# Tuning a helical minibinder against a Streptomyces redox enzyme family protein

How do you bury the greasy parts of a surface without stranding the charges around them? That is the problem at this mostly helical site on an iron-containing redox enzyme family protein from Streptomyces, where tyrosines and small nonpolar residues sit among arginines and carboxylates. Every structure and binding change here is computed, not measured.

Target: MSDNSVTLDEIRNSYTDHPGYQHWFWEWFAQADLDEDLIKQFALMYYQHVLRFRLYIAGALTVAPSEKLQVALSEILADEYGVHLAAHPPADSHPEMFRKFMLSAGLTEADWSDGTPIPGVQYFFDSHFAMFRGELVSESLGAVAFGMETTTPYRHAKVLEGLAKYEKKSGVSLDVAFFSSHVQIDEHHSSILYDTAMPVFTSDPKGVMRGARYSFDAREVFLDDLGARLGATR

Starting binder: MSEEERKERQVKRLKEQLKELDEMSRKLDKEEEEVKKEIEESAGDDSDDFARLLFIDLRLFLVQFRKERLKERKDIIERRIEYLEE

Backbone model:
């Protein structure tokens, strides 16, 4: 029997050095001499991940063991779809915000209507949904609560840095609201999510940390693939 | 880090996952054998109640369901390793 209890700090310490957590691609993006073609290629490939994000939250919802946790996850989904009950008028969904970014970069609907994902996005999807289908509550919550939700601040800061340099160089004005706002779980929703999921975290901490690690492994696969296709080097 | 070094790192991590999933599969194999033994022993016991026998049969179904889900996970990872090693 393990005498160790899981805390949020123990879980966080298990992945802060993982290459998928603050992946090298984002620093490359911030420093790269971006041009129109690179931004378009990035956007088209990344959009396939953006489209799937809401499904990962839904997947976690299907395995959530308590009503309070189900409510917390449902509120995150509402935010993702721009249908939060307090919104007057309804907000853009997160994919709508990303499409506005793509339009501002010179893409059109015809450019993104072929939804074929790159292999790294497909693996990310397949690996997460295998956890959800397996009724692996602790792994599934570890993957979503830590593997996905903790990466946004670093990623968005680096993307905004790179795009700002492009805007200055090119004179193009991009719609960057997707990156400048909280388009994934925000601090309020994270606090409620962690509080309602804590019984799972304490009952199976190894499973939670394993799920987080598997999610970061999949993110490493995804972002290495994305970077290679853009010609990125570390 | 070169593309080849990144692929090798990914393969290493994916093989570590397979090792962990194999361990989970072995635990389920043991549970399946235990449930099958309970079913065999119950077939020879005239005093068994119906609800207990039904519960044991449900346990067998659930173990087998979980084994199939683990097989699917391993298949996904193995295909990715093959792709990376091409």
């Amino acid at each position: 029997m393990s005498d160790n209890s899981v805390t949020l700090d123990e879980i966080r310490n298990s992945y802060t050095d993982h290459p998928g957590y603050q992946h090298w691609f984002w620093e490359w993006f911030a420093q790269a001499d971006l041009d129109e073609d690179l931004i378009k290629q990035f956007a088209l490939m990344y959009y396939q991940h953006v489209l799937r994000f809401r499904l990962y939250i839904a997947g976690a919802l299907t395995v959530a063991p308590s009503e309070k946790l189900q409510v917390a996850l449902s509120e995150i989904l509402a935010d993702e779809y721009g249908v939060h009950l307090a919104a007057h008028p309804p907000a853009d969904s997160h994919p709508e915000m990303f499409r506005k970014f793509m339009l501002s970069a010179g893409l059109t609907e015809a450019d993104w209507s072929d939804g074929t994902p790159i292999p790294g996005v497909q693996y990310f999807f397949d690996s997460h949904f295998a956890m959800f289908r397996g009724e692996l509550v602790s792994e599934s919550l570890g993957a979503v609560a830590f593997g996905m939700e903790t990466t946004t601040p670093y990623r968005h800061a680096k993307v905004l840095e790179g795009l700002a340099k492009y805007e200055k160089k090119s004179g193009v004005s991009l719609d960057v609201a997707f990156f400048s706002s909280h388009v994934q779980i925000d601090e309020h929703h994270s606090s409620i999510l962690y509080d309602t999921a804590m019984p799972v975290f304490t009952s199976d901490p190894k499973g939670v940390m394993r799920g987080a690690r598997y999610s970061f492994d999949a993110r490493e696969v995804f972002l290495d693939d994305l970077g290679a296709r853009l010609g990125a080097t570390r | 880090m070169s593309e080849e070094e990144r692929k090798e790192r990914q393969v290493k991590r994916l093989k570590e996952q397979l090792k962990e999933l194999d361990e989970m599969s072995r635990k389920l194999d043991k549970e399946e054998e235990e449930v099958k033994k309970e079913i065999e022993e119950s077939a020879g016991d005239d005093s068994d109640d119906f609800a207990r026998l039904l519960f044991i049969d449900l346990r067998l179904f659930l173990v087998q369901f979980r084994k199939e889900r683990l097989k699917e996970r391993k298949d996904i990872i193995e295909r990715r390793i093959e792709y990376l090693e091409e």

The 86-residue binder engages the site with two helices. Each design modifies the baseline, meaning the best design so far, and is compared with it.

## R6I+Q10D+E20Q

Modeling suggests that with R6I+Q10D+E20Q the binder loses much of its affinity. No reliable complex emerges, so only the old contacts offer clues. On helix 1, R6 lies against target W24 and D224, Q10 hydrogen-bonds to D224, and E20 pairs with target R213. The mutations remove that ion pair and put an acid near D224, either of which could hurt.

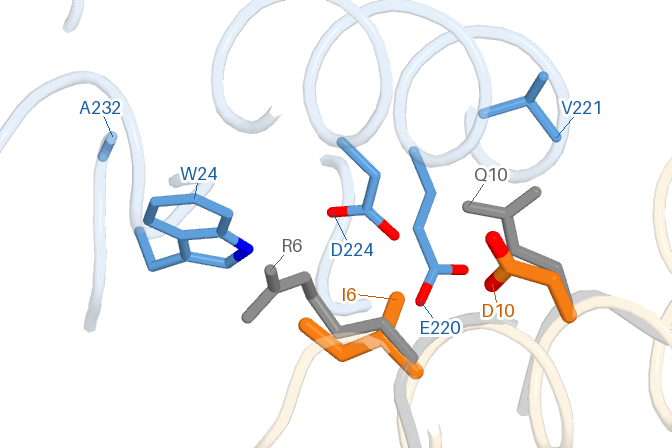
Q10D and R6I overlaid on the earlier pose near target W24 and D224, with old side chains gray, new ones orange and target residues blue. These views use one predicted model apiece and draw its polar contacts as dashes; the description keeps to bonds found in a majority of the models.

## Q17V+L21M

Q17V+L21M leaves a far weaker predicted binder, with no dependable pose. Both positions face target Y214 from helix 1, though L21 only grazes it. Q17 also hydrogen-bonds to target D217, which valine's side chain cannot do, making it my main suspect.

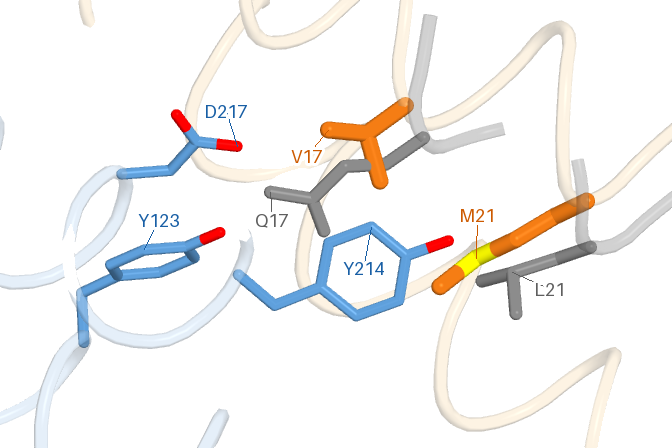
Q17V and L21M beside target Y123, Y214 and D217.

## E20K+L21Y

The binder with E20K+L21Y is a much weaker predicted hit than the baseline. Its placement is uncertain, but lysine would probably repel target R213 and forfeit E20's hydrogen bond to target Y214. The tyrosine's own effect cannot be separated out.

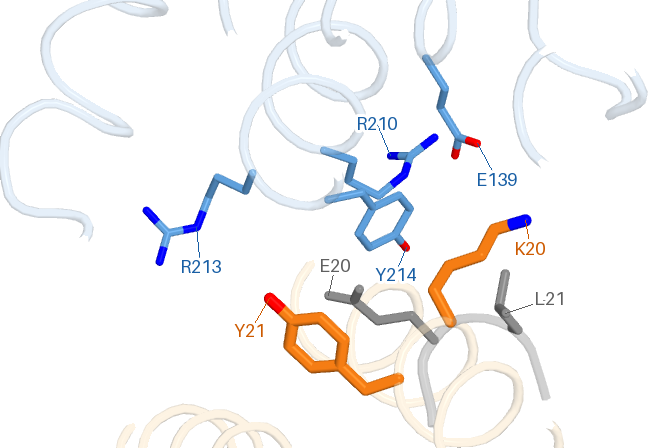
E20K and L21Y near target R210, R213 and Y214.

## L14E+R66K+I76V

Going by the model, my guess is that L14E+R66K+I76V weakens binding severely. No convincing complex forms. In the baseline, L14 on helix 1 and I76 on helix 2 both contact target Y123, while R66 just brushes target E135. Charging one hydrophobic contact and shrinking the other plausibly undermines that patch.

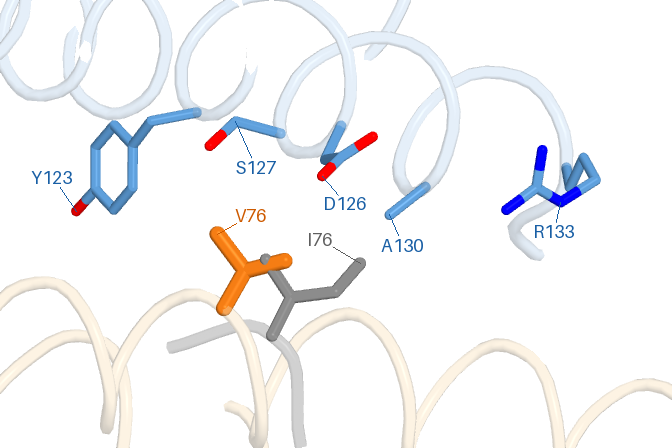
I76V near target Y123, D126 and A130.

## Q10H+Q17E+R69H

Modeling points to a large affinity loss upon Q10H+Q17E+R69H, and cannot place the binder reliably. Q17E puts a carboxylate where an amide bonded to target D217, a likely repulsion. The histidines may also disturb Q10's bond to target D224 and R69's fit against target R133 and G134.

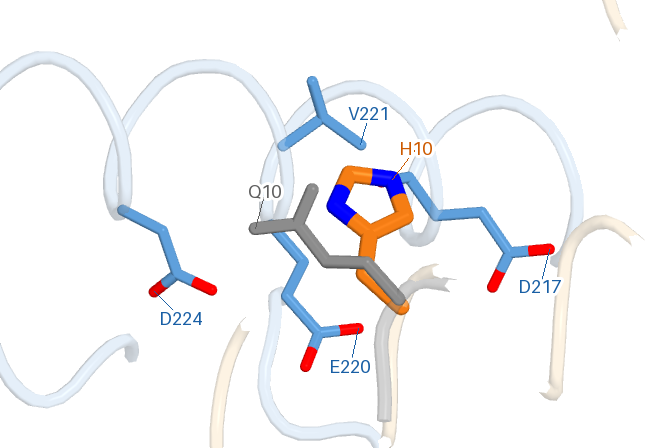
Q10H superimposed on the earlier pose near target E220, V221 and D224.

## L14F+Q17M+E20S

L14F+Q17M+E20S makes the binder far weaker in prediction, its orientation unresolved. Methionine cannot replace Q17's bond to target D217, and serine lacks E20's charge for target R213. Phenylalanine might also crowd target Y123.

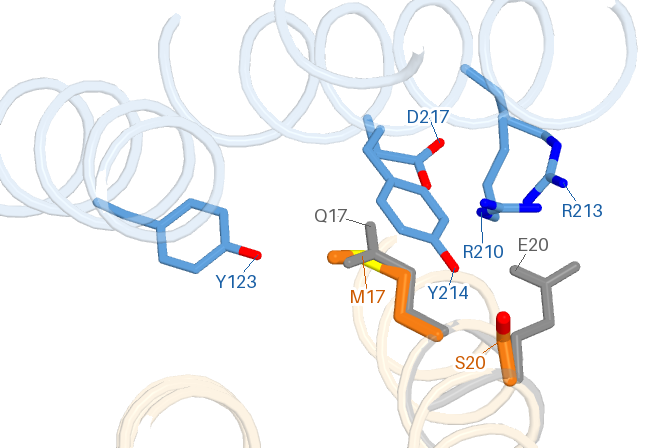
Q17M and E20S laid onto the earlier pose near target R213, Y214 and D217.

## I76E+Y83N

With I76E+Y83N, the computed hit is much weaker than the baseline and has no trustworthy pose. On helix 2, I76 rests against target Y123 and D126, so glutamate would trade nonpolar contact for a nearby like charge. Asparagine also removes the ring that covers target P119.

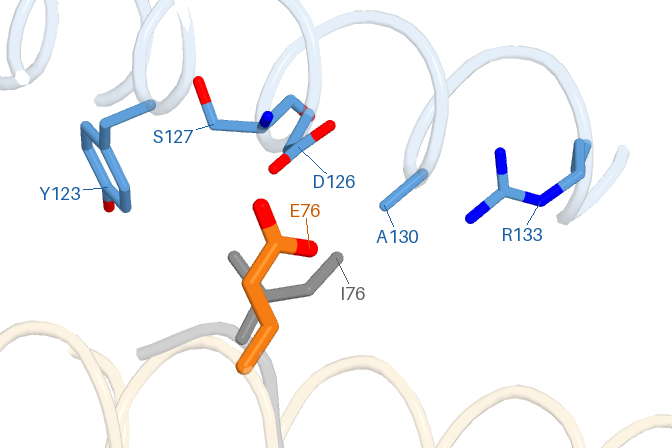
I76E overlaid on the earlier pose beside target Y123 and D126.

## L21F+R80M

My reading of the prediction is that L21F+R80M strengthens binding greatly. F21 sits against target Y214, which leucine hardly reached. On helix 2, M80 keeps arginine's contacts with target Y123 and V221, presumably without the cost of burying a charge. Binder R9 and Q10 also gain contacts with target P19 and E220, respectively. Neither mutation can be credited alone, and both enter the new baseline.

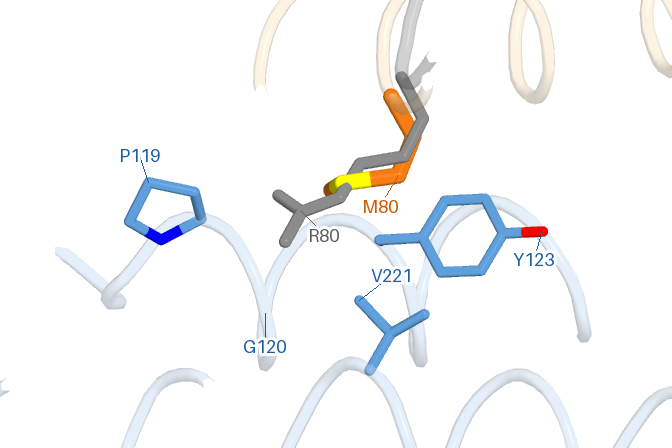
R80M beside target P119, Y123 and V221.

## R6E+Y83E

Modeling suggests the binder gives up a great deal of affinity with R6E+Y83E. E6 gains a salt bridge to target R234, but leaves target W24 and puts negative charge near D224. E83 loses tyrosine's hydrogen bond to target R229 and most of its contact with P119. The new ion pair apparently cannot cover these losses.

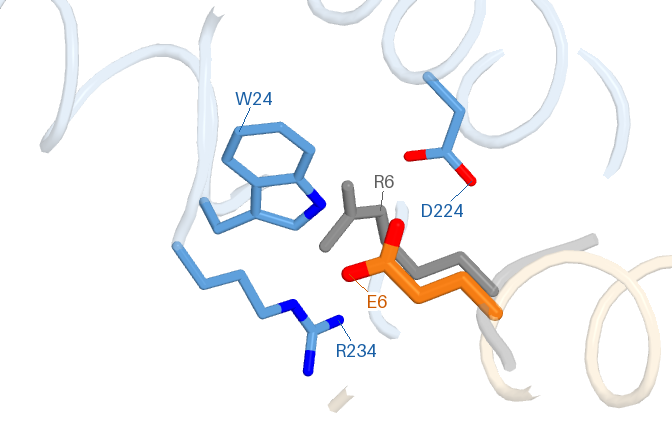
R6E among target W24, D224 and R234.

## R6L+Q17I+M80I

R6L+Q17I+M80I leaves a much poorer predicted binder. L6 keeps target W24 but loses D224, and I17 loses both the Y214 contact and the D217 hydrogen bond. I80 adds target P119 to its neighbors, and binder R66 gains a salt bridge to target E135. I suspect the helix 1 losses outweigh those gains.

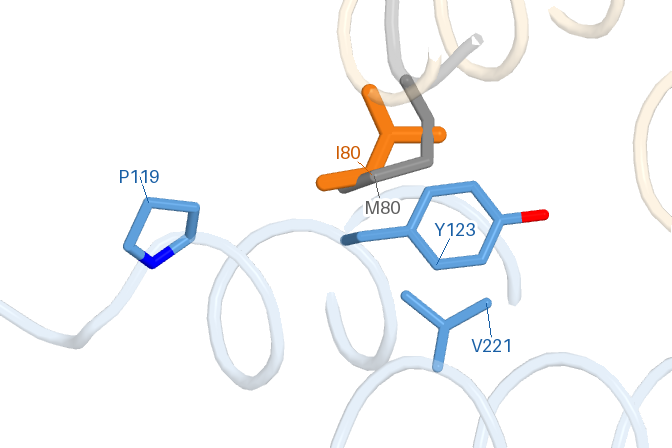
M80I beside target P119, Y123 and V221.

## R6N+R73Y

The binder with R6N+R73Y is a comparable predicted hit, so the baseline stays. N6 keeps target D224 but lets go of W24. On helix 2, Y73 gives up the salt bridge to target E139 while adding S127 and M131 to its contacts with A130 and L136. The broader packing may offset the losses.

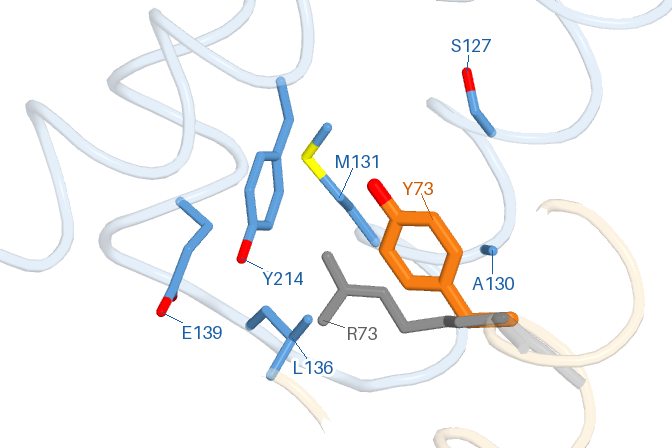
R73Y among target S127, A130, M131, L136 and E139.

## E3H+Q10N+R79K

From the modeling, I expect E3H+Q10N+R79K to strengthen binding. Near the start of helix 1, H3 settles against target A228, which glutamate only skimmed. The shorter N10 preserves the hydrogen bond to target D224, while position 79 has no steady contact before or after. Elsewhere, binder M80 reaches target P119 and Y83 hydrogen-bonds to target D225. A subtly better overall fit could explain it, and all three mutations join the baseline.

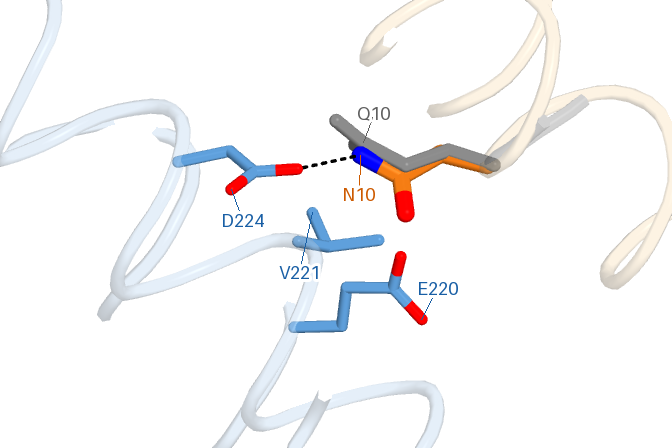
Q10N beside target E220, V221 and D224.

## Q17N+R73M

Modeling indicates that affinity falls upon Q17N+R73M. N17 retains its contacts with target Y214 and D217 and adds a hydrogen bond to R213. M73 gains target M131 and L136 but loses the E139 salt bridge, which looks like the likelier cost.

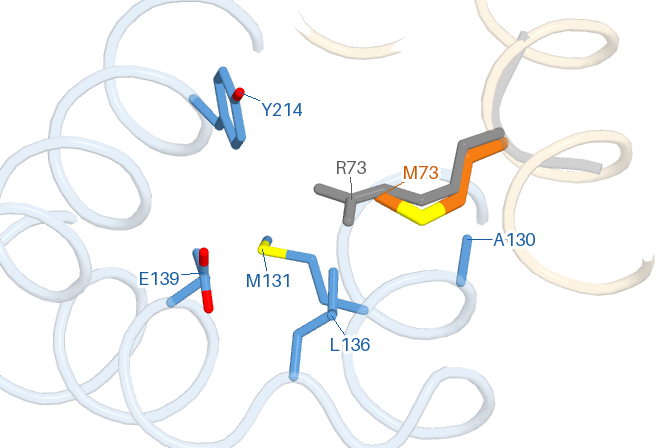
R73M near target A130, M131, L136 and E139.

## R9I+F21G+E72P

R9I+F21G+E72P leaves the binder far weaker by prediction, with no credible docking arrangement. It removes the salt bridges from R9 to target E220 and from E72 to target R133, plus the ring against target Y214. Glycine and proline may also destabilize their helices.

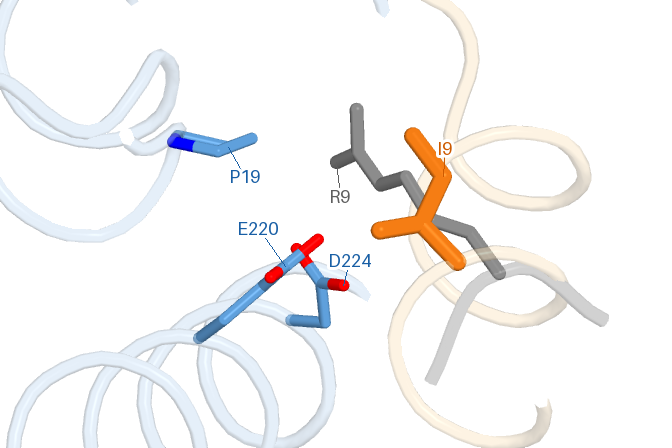
R9I superimposed on the earlier pose near target P19, E220 and D224.

## A43E+R73M

The binder with A43E+R73M comes out as a weaker computed hit. Loop position 43 makes no lasting target contact either way. M73 again trades target E139 for nonpolar neighbors, and binder Y83 loses its bond to target D225. Two setbacks sharing R73M implicate it without isolating it. Perhaps methionine cannot repay the lost salt bridge as the larger tyrosine might.

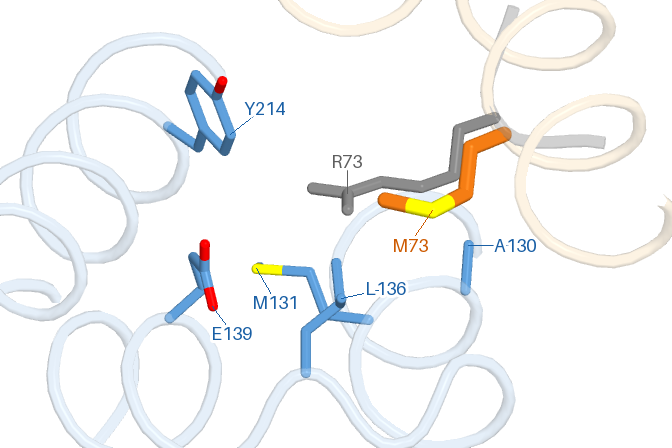
R73M beside target A130, M131, L136 and E139.

## R13T+Q17N+R66N

My guess from the model is that R13T+Q17N+R66N leaves binding about unchanged, so the baseline stands. On helix 1, T13 keeps target D217 but loses P19 and the E220 salt bridge. N17 preserves glutamine's interactions, and N66 on helix 2 adds a hydrogen bond to target E135, possibly compensating.

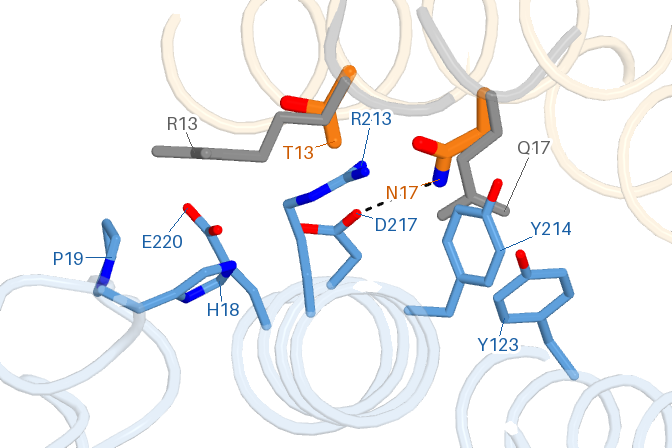
Q17N and R13T near target P19, Y214, D217 and E220.

## The best design and what the target wants

The best design carries E3H+Q10N+L21F+R79K+R80M. It is predicted to bind far better than the start, with a confidently modeled interface.

Final binder: MSHEERKERNVKRLKEQLKEFDEMSRKLDKEEEEVKKEIEESAGDDSDDFARLLFIDLRLFLVQFRKERLKERKDIIEKMIEYLEE

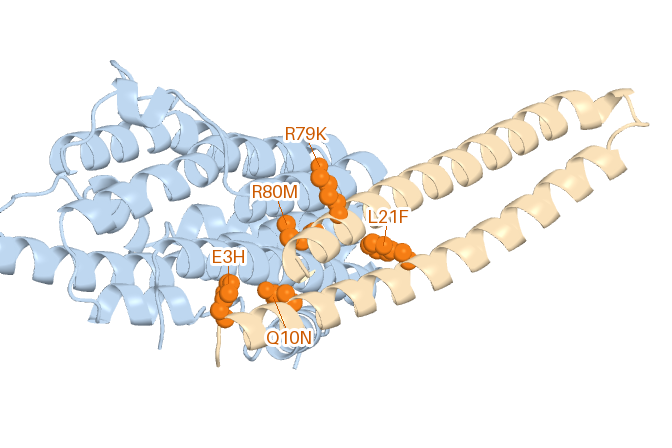
The final complex, with target pale blue, binder pale orange and side chains that differ from the start as orange spheres.

Since mutations always came in groups, these preferences are inferences. The predictions favor a nonpolar center, with binder L14, I76 and M80 around target Y123, flanked by F21 on target Y214 and Y83 on target P119.

Around it, they favor matched polar groups: amides at binder positions 10 and 17 for target D224 and D217, glutamates at 20 and 72 for target R213 and R133, and arginines at 9 and 73 for target E220 and E139. H3 suits target A228. Positions 6, 13 and 73 allow some substitution, at least in combination.

They argue against acids facing the target's aspartates or its hydrophobic center, nonpolar residues at 17, loss of the negative charge at 20, and helix breakers within the interface.